Scientist: The target is the ARID domain of Arabidopsis thaliana high mobility group B protein 15: VADPRLFMTSLERLHSLLGTKFMVPIIGGRDLDLHKLFVEVTSRGGINKILNERRWKEVTATFVFPPTATNASYVLRKYYFSLLNNYEQIYF

The starting design is a 67-residue minibinder: SAFEARLSRRVDQVAALQRRYPEEIARDPELRRYEAAIKEADDGMEDRRLLQLAEEFIAVVRERFEN

Here is the predicted structure of the unmutated complex.
Amino acid sequence: VADPRLFMTSLERLHSLLGTKFMVPIIGGRDLDLHKLFVEVTSRGGINKILNERRWKEVTATFVFPPTATNASYVLRKYYFSLLNNYEQIYF
Amino acid sequence: SAFEARLSRRVDQVAALQRRYPEEIARDPELRRYEAAIKEADDGMEDRRLLQLAEEFIAVVRERFEN
């Protein structure tokens, strides 16, 4: 999981096994760093703990978004659930 | 859920309008206040308030620039 390439390969494999579509999202004109997002969430105990403790802003603050990305927190949370939640359940 | 689908659509619409009218929005103090309120609601995970603000923002932008 610390190796971004291994992470991405295993994430893509999981989506293939589940039959779910995998695409790297673009936010504010840049590819979303899914490995960073996963690490920032899991280092704080996982998505459910973060949301229950209302700490999601700590995760989103580690990303630099353009000023026009006024909804970045919602978009990031949506992508976590669609792309990383199953991976977290299995691996973390 | 229908609420989550509507919220997702409105968030996408806000982003699309921001891309289409960047300078018009930047020079409009009311729209900038909406953007700040949207960011505040977004940061606070206030999803119902975020939806309300997004819909209001969309309506004002369309009224001012697409009528």
């Amino acid at each position: 999981v610390a190796d971004p390439r291994l992470f991405m390969t295993s994430l893509e494999r999981l989506h293939s096994l589940l039959g779910t579509k995998f695409m790297v999202p673009i936010i504010g004109g840049r590819d979303l760093d899914l490995h960073k997002l996963f690490v920032e969430v899991t280092s704080r105990g996982g998505i459910n703990k973060i949301l229950n403790e209302r700490r999601w802003k700590e995760v989103t603050a580690t990303f630099v978004f353009p000023p026009t990305a006024t909804n970045a927190s919602y978009v990031l949370r949506k992508y976590y659930f669609s792309l990383l939640n199953n991976y977290e359940q299995i691996y973390f | 859920s229908a609420f989550e689908a509507r919220l997702s659509r409105r968030v996408d619409q806000v982003a699309a309008l921001q891309r289409r009218y960047p300078e018009e929005i930047a020079r409009d103090p009311e729209l900038r206040r909406y953007e700040a309120a949207i960011k505040e609601a977004d940061d606070g995970m206030e999803d119902r308030r975020l939806l309300q603000l997004a819909e209001e923002f969309i309506a004002v932008v369309r009224e001012r620039f697409e009528n």

Where do they meet?

Colleague: Mainly around target Thr70 to Lys78. Binder Asp42 hydrogen-bonds to the backbone of target Ala72, Ser73 and Tyr74, while binder Leu7 and Val11 lie against that tyrosine. Binder Met45 nestles among target Leu51, Trp56 and Arg77, and two binder acids pair with target Lys57 and Arg77. All structures and binding changes here are computed predictions, not laboratory measurements.

Scientist: Binder Asp12, in helix 1, grazes target Lys78. Does p.Asp12Glu help or harm binding?

Colleague: Neither, really, in the prediction. The longer acid forms a salt bridge with that lysine, perhaps too exposed to add much. The starting design remains the parent, our best so far.

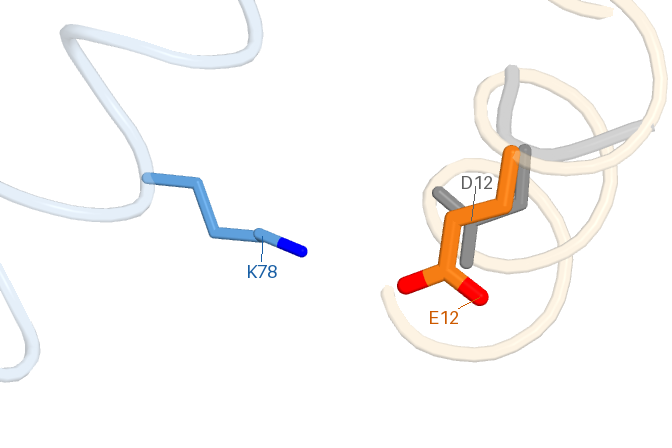
The p.Asp12Glu swap beside target Lys78, with the old side chain gray, the new one orange and the target residue blue. Here and below, any dashes link polar atoms that lie close in one sampled model; only those that persist from model to model count as bonds in the text.

Scientist: Binder Ala2 and Arg48 have no stable target contact. Does the p.Ala2Glu, p.Arg48Lys variant bind more tightly than the parent?

Colleague: No, predicted binding is essentially unchanged. Neither replacement engages the target, and several contacts with target Thr70 disappear without evident cost.

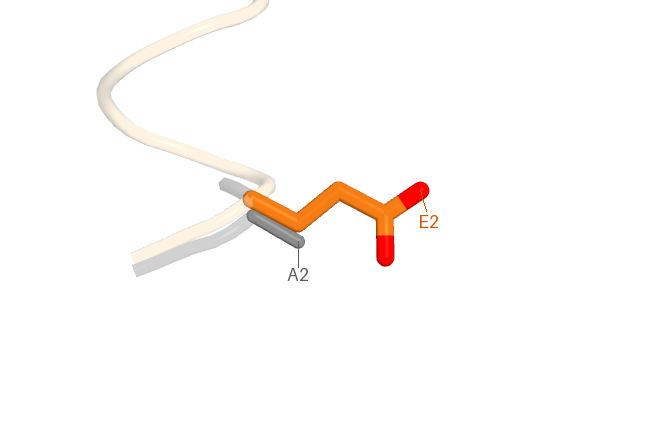
The p.Ala2Glu swap, with no target residue close enough to draw.

Scientist: Binder Arg20 is off the interface, and Glu35 in helix 3 rests against target Thr70. Do p.Arg20Lys and p.Glu35Gln make a better or worse binder?

Colleague: Neither; it is predicted to stay comparable. Binder Gln35 keeps the contact, suggesting that it needs no charge.

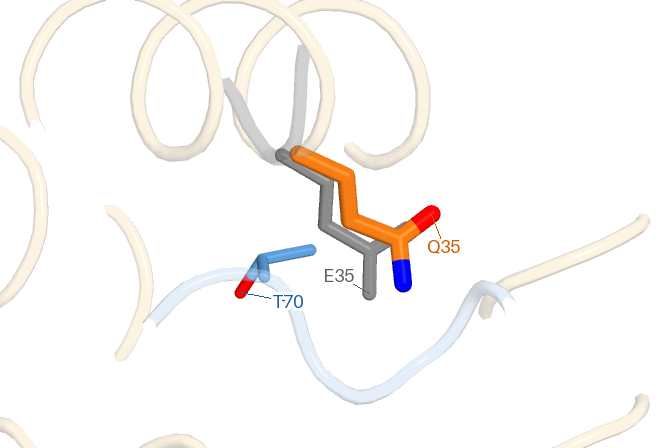
The p.Glu35Gln swap beside target Thr70.

Scientist: Binder Met45 reaches from a loop to target Leu51, Trp56 and Arg77. Pick the word for binding with p.Met45Tyr: stronger or weaker?

Colleague: Weaker, by prediction, and the binder cannot be placed reliably. Flexible methionine probably fits a space that a rigid ring with a hydroxyl cannot.

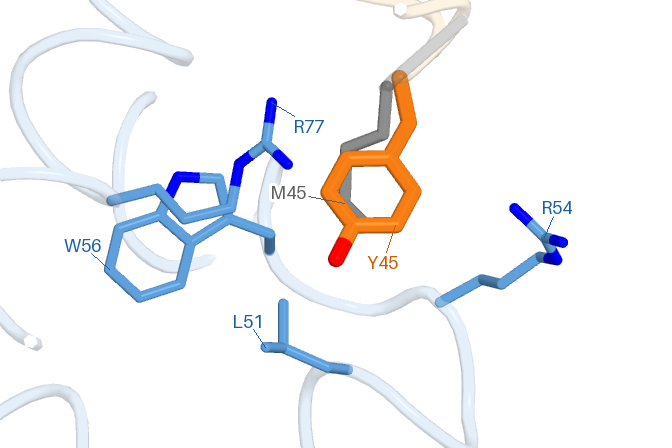
The p.Met45Tyr swap with target Leu51, Arg54, Trp56 and Arg77.

Scientist: Next come p.Arg20Lys, p.Asp43Glu, p.Asp47Glu and p.Arg48Glu. Only the aspartates make contact, pairing with target Lys57 and Arg77 respectively. Better, worse or the same?

Colleague: The same, as modelled. Both glutamates keep the salt bridges, so either length of acid seems acceptable.

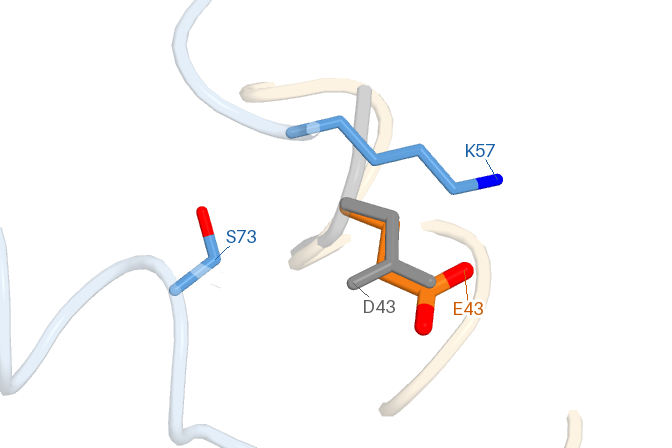
The p.Asp43Glu swap near target Lys57 and Ser73.

Scientist: In helix 3, binder Asp42 holds the target backbone and Asp43 pairs with target Lys57. Do p.Asp42Phe and p.Asp43Arg help or harm?

Colleague: They harm predicted binding greatly, leaving no trustworthy placement. Phenylalanine's side chain cannot accept those backbone hydrogen bonds, and arginine may repel the lysine. Either could be responsible.

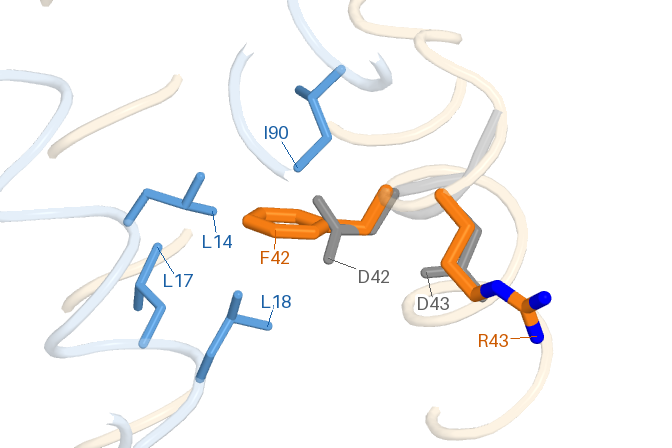
The p.Asp42Phe and p.Asp43Arg swaps, with the old binder overlaid on the new pose, near target Leu14, Leu17, Leu18 and Ile90.

Scientist: Take p.Ser8Asp, p.Asp43Glu, p.Gly44Asn and p.Arg48Pro. Binder Ser8 hydrogen-bonds to target Lys78, Asp43 pairs with target Lys57, Gly44's backbone bonds to target Arg54, and Arg48 has no target partner. Is binding tighter?

Colleague: No, it is predicted to be essentially unchanged. Binder Asp8 forms a salt bridge with target Lys78, and Asn44 hydrogen-bonds to target Lys57, which Glu43 only brushes. Lost contacts with target Thr70 may offset any gains.

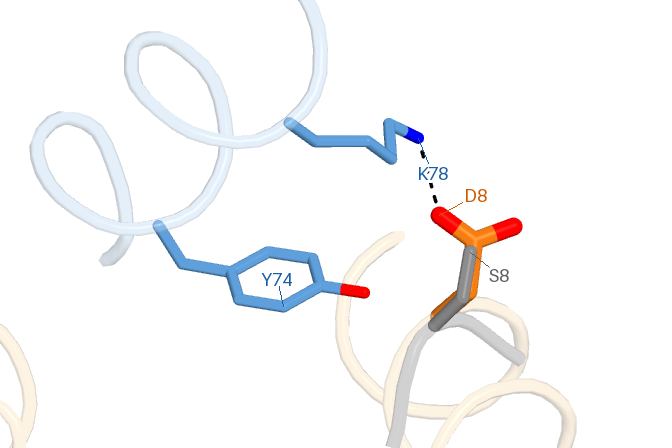
The p.Ser8Asp swap beside target Tyr74 and Lys78.

Scientist: Binder Leu50, in helix 4, leans on target Tyr74. Does p.Leu50Gln make a better or worse binder?

Colleague: A better binder, by prediction, and it becomes the parent. Gln50 hydrogen-bonds to target Asn71. Pairing two amides apparently suits this spot more than the hydrophobic contact does.

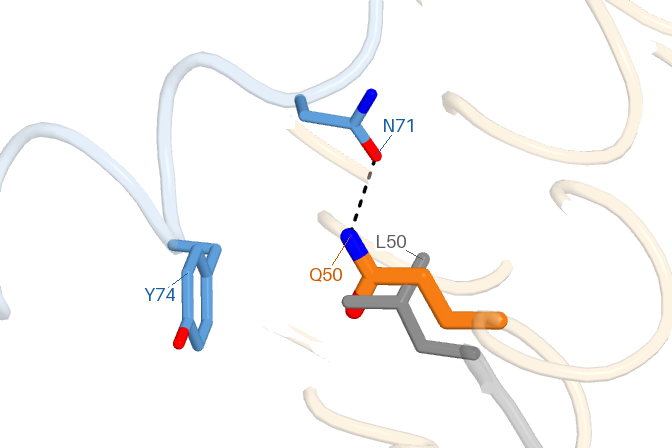
The p.Leu50Gln swap with target Asn71 and Tyr74.

Scientist: Back in helix 1, binder Ser8 hydrogen-bonds to target Lys78. Stronger or weaker with p.Ser8Ile?

Colleague: Much weaker, as computed. Isoleucine presses against target Tyr74 and Lys78 but loses the hydrogen bond. Since serine and aspartate are both tolerated, this position probably prefers something small and polar.

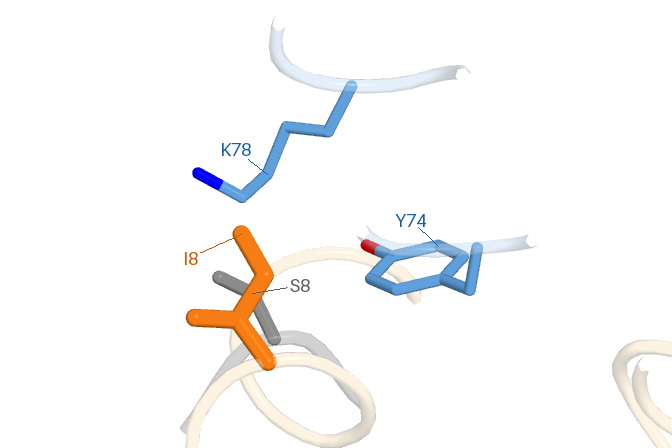
The p.Ser8Ile swap beside target Tyr74 and Lys78.

Scientist: Now p.Ala2Glu, p.Arg20Lys, p.Asp47Glu and p.Gln50Lys. The first two sites are off the interface, binder Asp47 now just skims target Arg77, and Gln50 bonds to target Asn71. Better, worse or the same?

Colleague: Far worse in the prediction, with no dependable bound arrangement. The other three swaps are tolerated in earlier variants, so suspicion falls on binder Lys50, which trades the amide for a positive charge facing an already basic site.

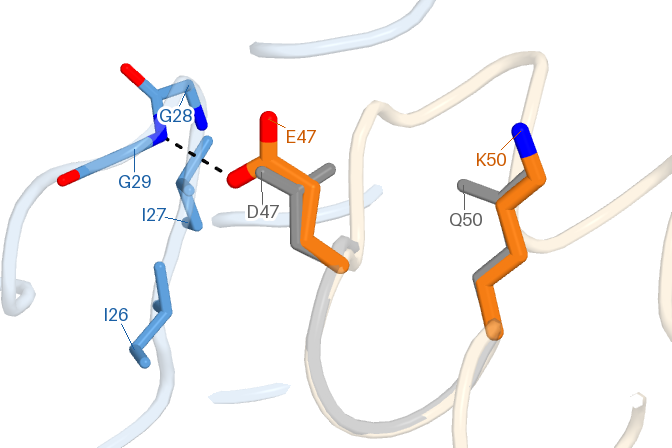
The p.Asp47Glu and p.Gln50Lys swaps, with the old binder overlaid on the new pose, near target Ile26, Ile27, Gly28 and Gly29.

Scientist: In helix 4, binder Asp47 skims target Arg77, while Glu63 makes no lasting contact. Do p.Asp47Glu and p.Glu63Arg help or harm?

Colleague: They help predicted binding, and both enter the parent. Binder Glu47 restores the salt bridge to target Arg77, while Arg63 stays off the interface. The acid's longer reach is a plausible reason, though the swaps are not separated.

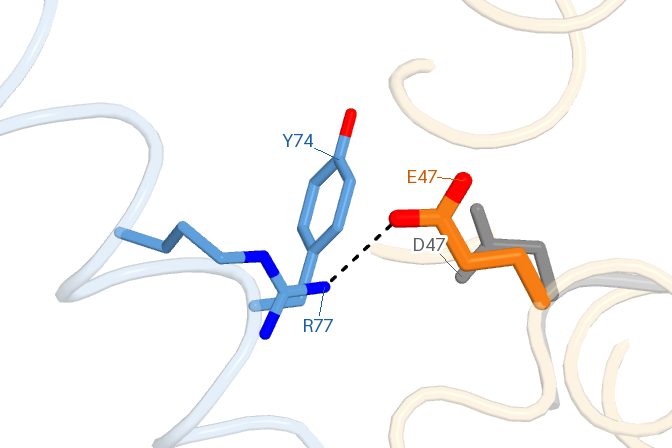
The p.Asp47Glu swap with target Tyr74 and Arg77.

Scientist: Consider p.Arg19Ala, p.Asp43Glu, p.Glu47Leu and p.Arg48Glu. Neither binder arginine engages the target, Asp43 now grazes target Lys57 and Ser73, and Glu47 holds that bridge. Is binding tighter?

Colleague: No, modelled binding hardly moves, so the parent stays. Binder Leu47 loses the bridge, Glu43 still only grazes, and Ser8 regains a lapsed hydrogen bond to target Lys78. Either the bridge is dispensable or other changes compensate.

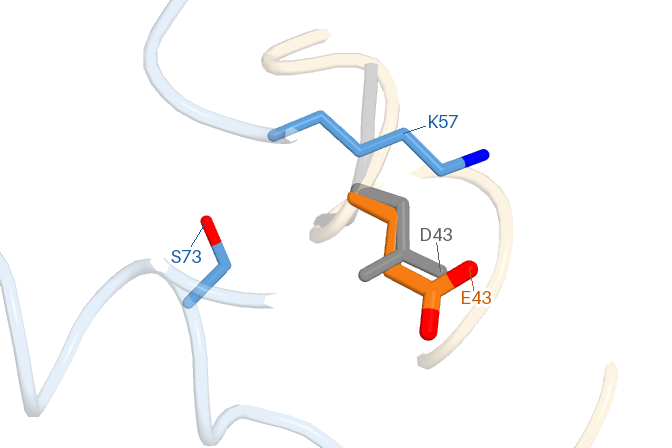
The p.Asp43Glu swap near target Lys57 and Ser73.

Scientist: Binder Lys39, in helix 3, lightly touches target Thr70. Does p.Lys39Ser make a better or worse binder?

Colleague: A worse binder, by prediction, although serine gains a hydrogen bond to that threonine's backbone. The contacts do not explain this.

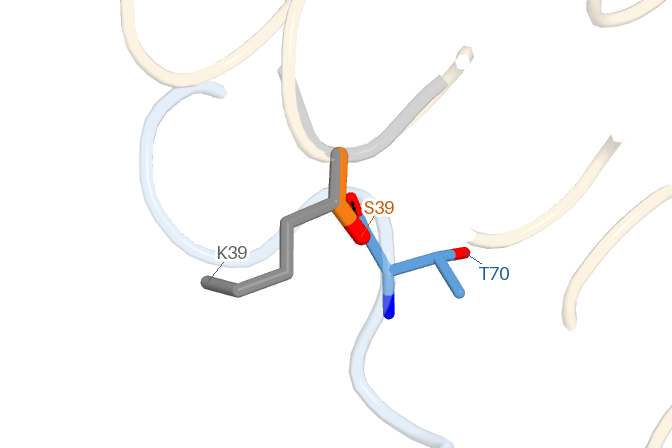
The p.Lys39Ser swap beside target Thr70.

Scientist: Next are p.Ala2Glu, p.Asp43Glu, p.Gly44Asp and p.Glu46Asp. Binder Ala2 and Glu46 lack target partners, Asp43 brushes target Lys57 and Ser73, and Gly44's backbone bonds to target Arg54. Stronger or weaker?

Colleague: Slightly stronger, as predicted, and all four carry forward. Binder Asp44, at the end of helix 3, exchanges the backbone bond for a salt bridge with target Lys57. The others gain no contacts, so that pairing may explain it, but no variant isolates it.

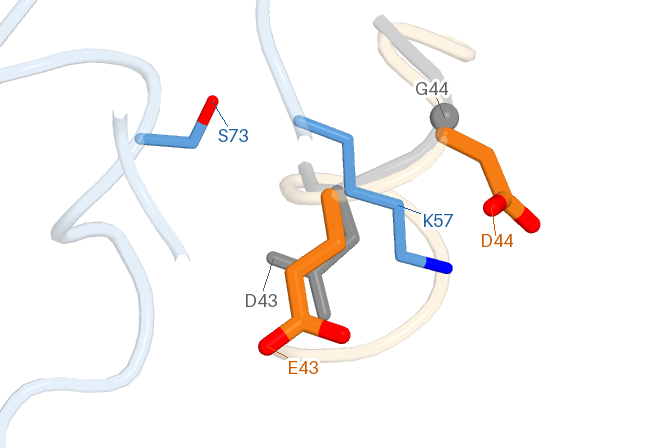
The p.Asp43Glu and p.Gly44Asp swaps with target Lys57 and Ser73.

Scientist: Take p.Val14Met, p.Gln18Arg, p.Asp42Ser and p.Glu47Tyr. Binder Val14 grazes target Thr70 and Asn71, Gln18 bonds to target Thr68's backbone, Asp42 holds the backbone of target Ala72 to Tyr74, and Glu47 pairs with target Arg77. Better, worse or the same?

Colleague: Far worse, as computed. Binder Met14 still only grazes, Arg18 adds a hydrogen bond to target Thr70, and Tyr47 lies against target Tyr74 and Arg77, replacing the salt bridge with a hydrogen bond. Binder Ser42 keeps only part of the backbone grip. That is the likeliest cause, though any of the four may contribute.

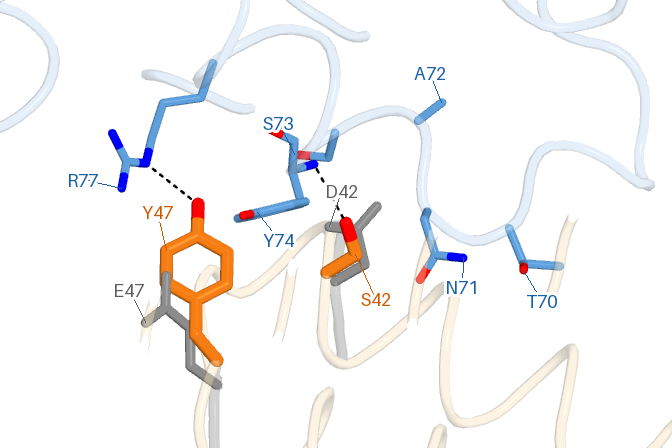
The p.Asp42Ser and p.Glu47Tyr swaps with target Thr70 to Tyr74 and Arg77.

Scientist: Which design is best overall?

Colleague: The one carrying p.Ala2Glu, p.Asp43Glu, p.Gly44Asp, p.Glu46Asp, p.Asp47Glu, p.Leu50Gln and p.Glu63Arg: SEFEARLSRRVDQVAALQRRYPEEIARDPELRRYEAAIKEADEDMDERRQLQLAEEFIAVVRRRFEN

It is predicted to bind far better than the start, with a confidently modelled interface.

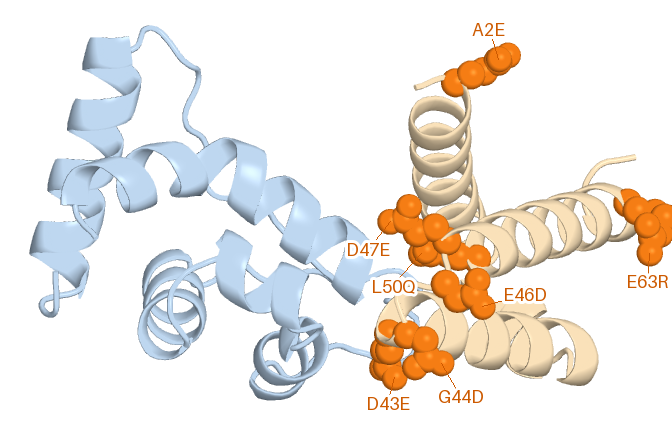
The final complex, with the target pale blue, the binder pale orange and side chains that differ from the start as orange spheres.

Scientist: What does this target want from a binder?

Colleague: The predictions favor binder Asp42 against the backbone of target Ala72 to Tyr74, flexible Met45 beside target Leu51 and Trp56, and the Gln50 amide facing target Asn71. Acids at binder positions 44 and 47 suit target Lys57 and Arg77, though their individual value is less certain. Hydrophobic binder Leu7 and Val11 cover target Tyr74, and Ile38 meets target Thr70, but no variant tests those three.

They also favor keeping binder Lys39 and a small polar residue at position 8, avoiding tyrosine at 45 and, more tentatively, avoiding lysine at 50 or the loss of Asp42.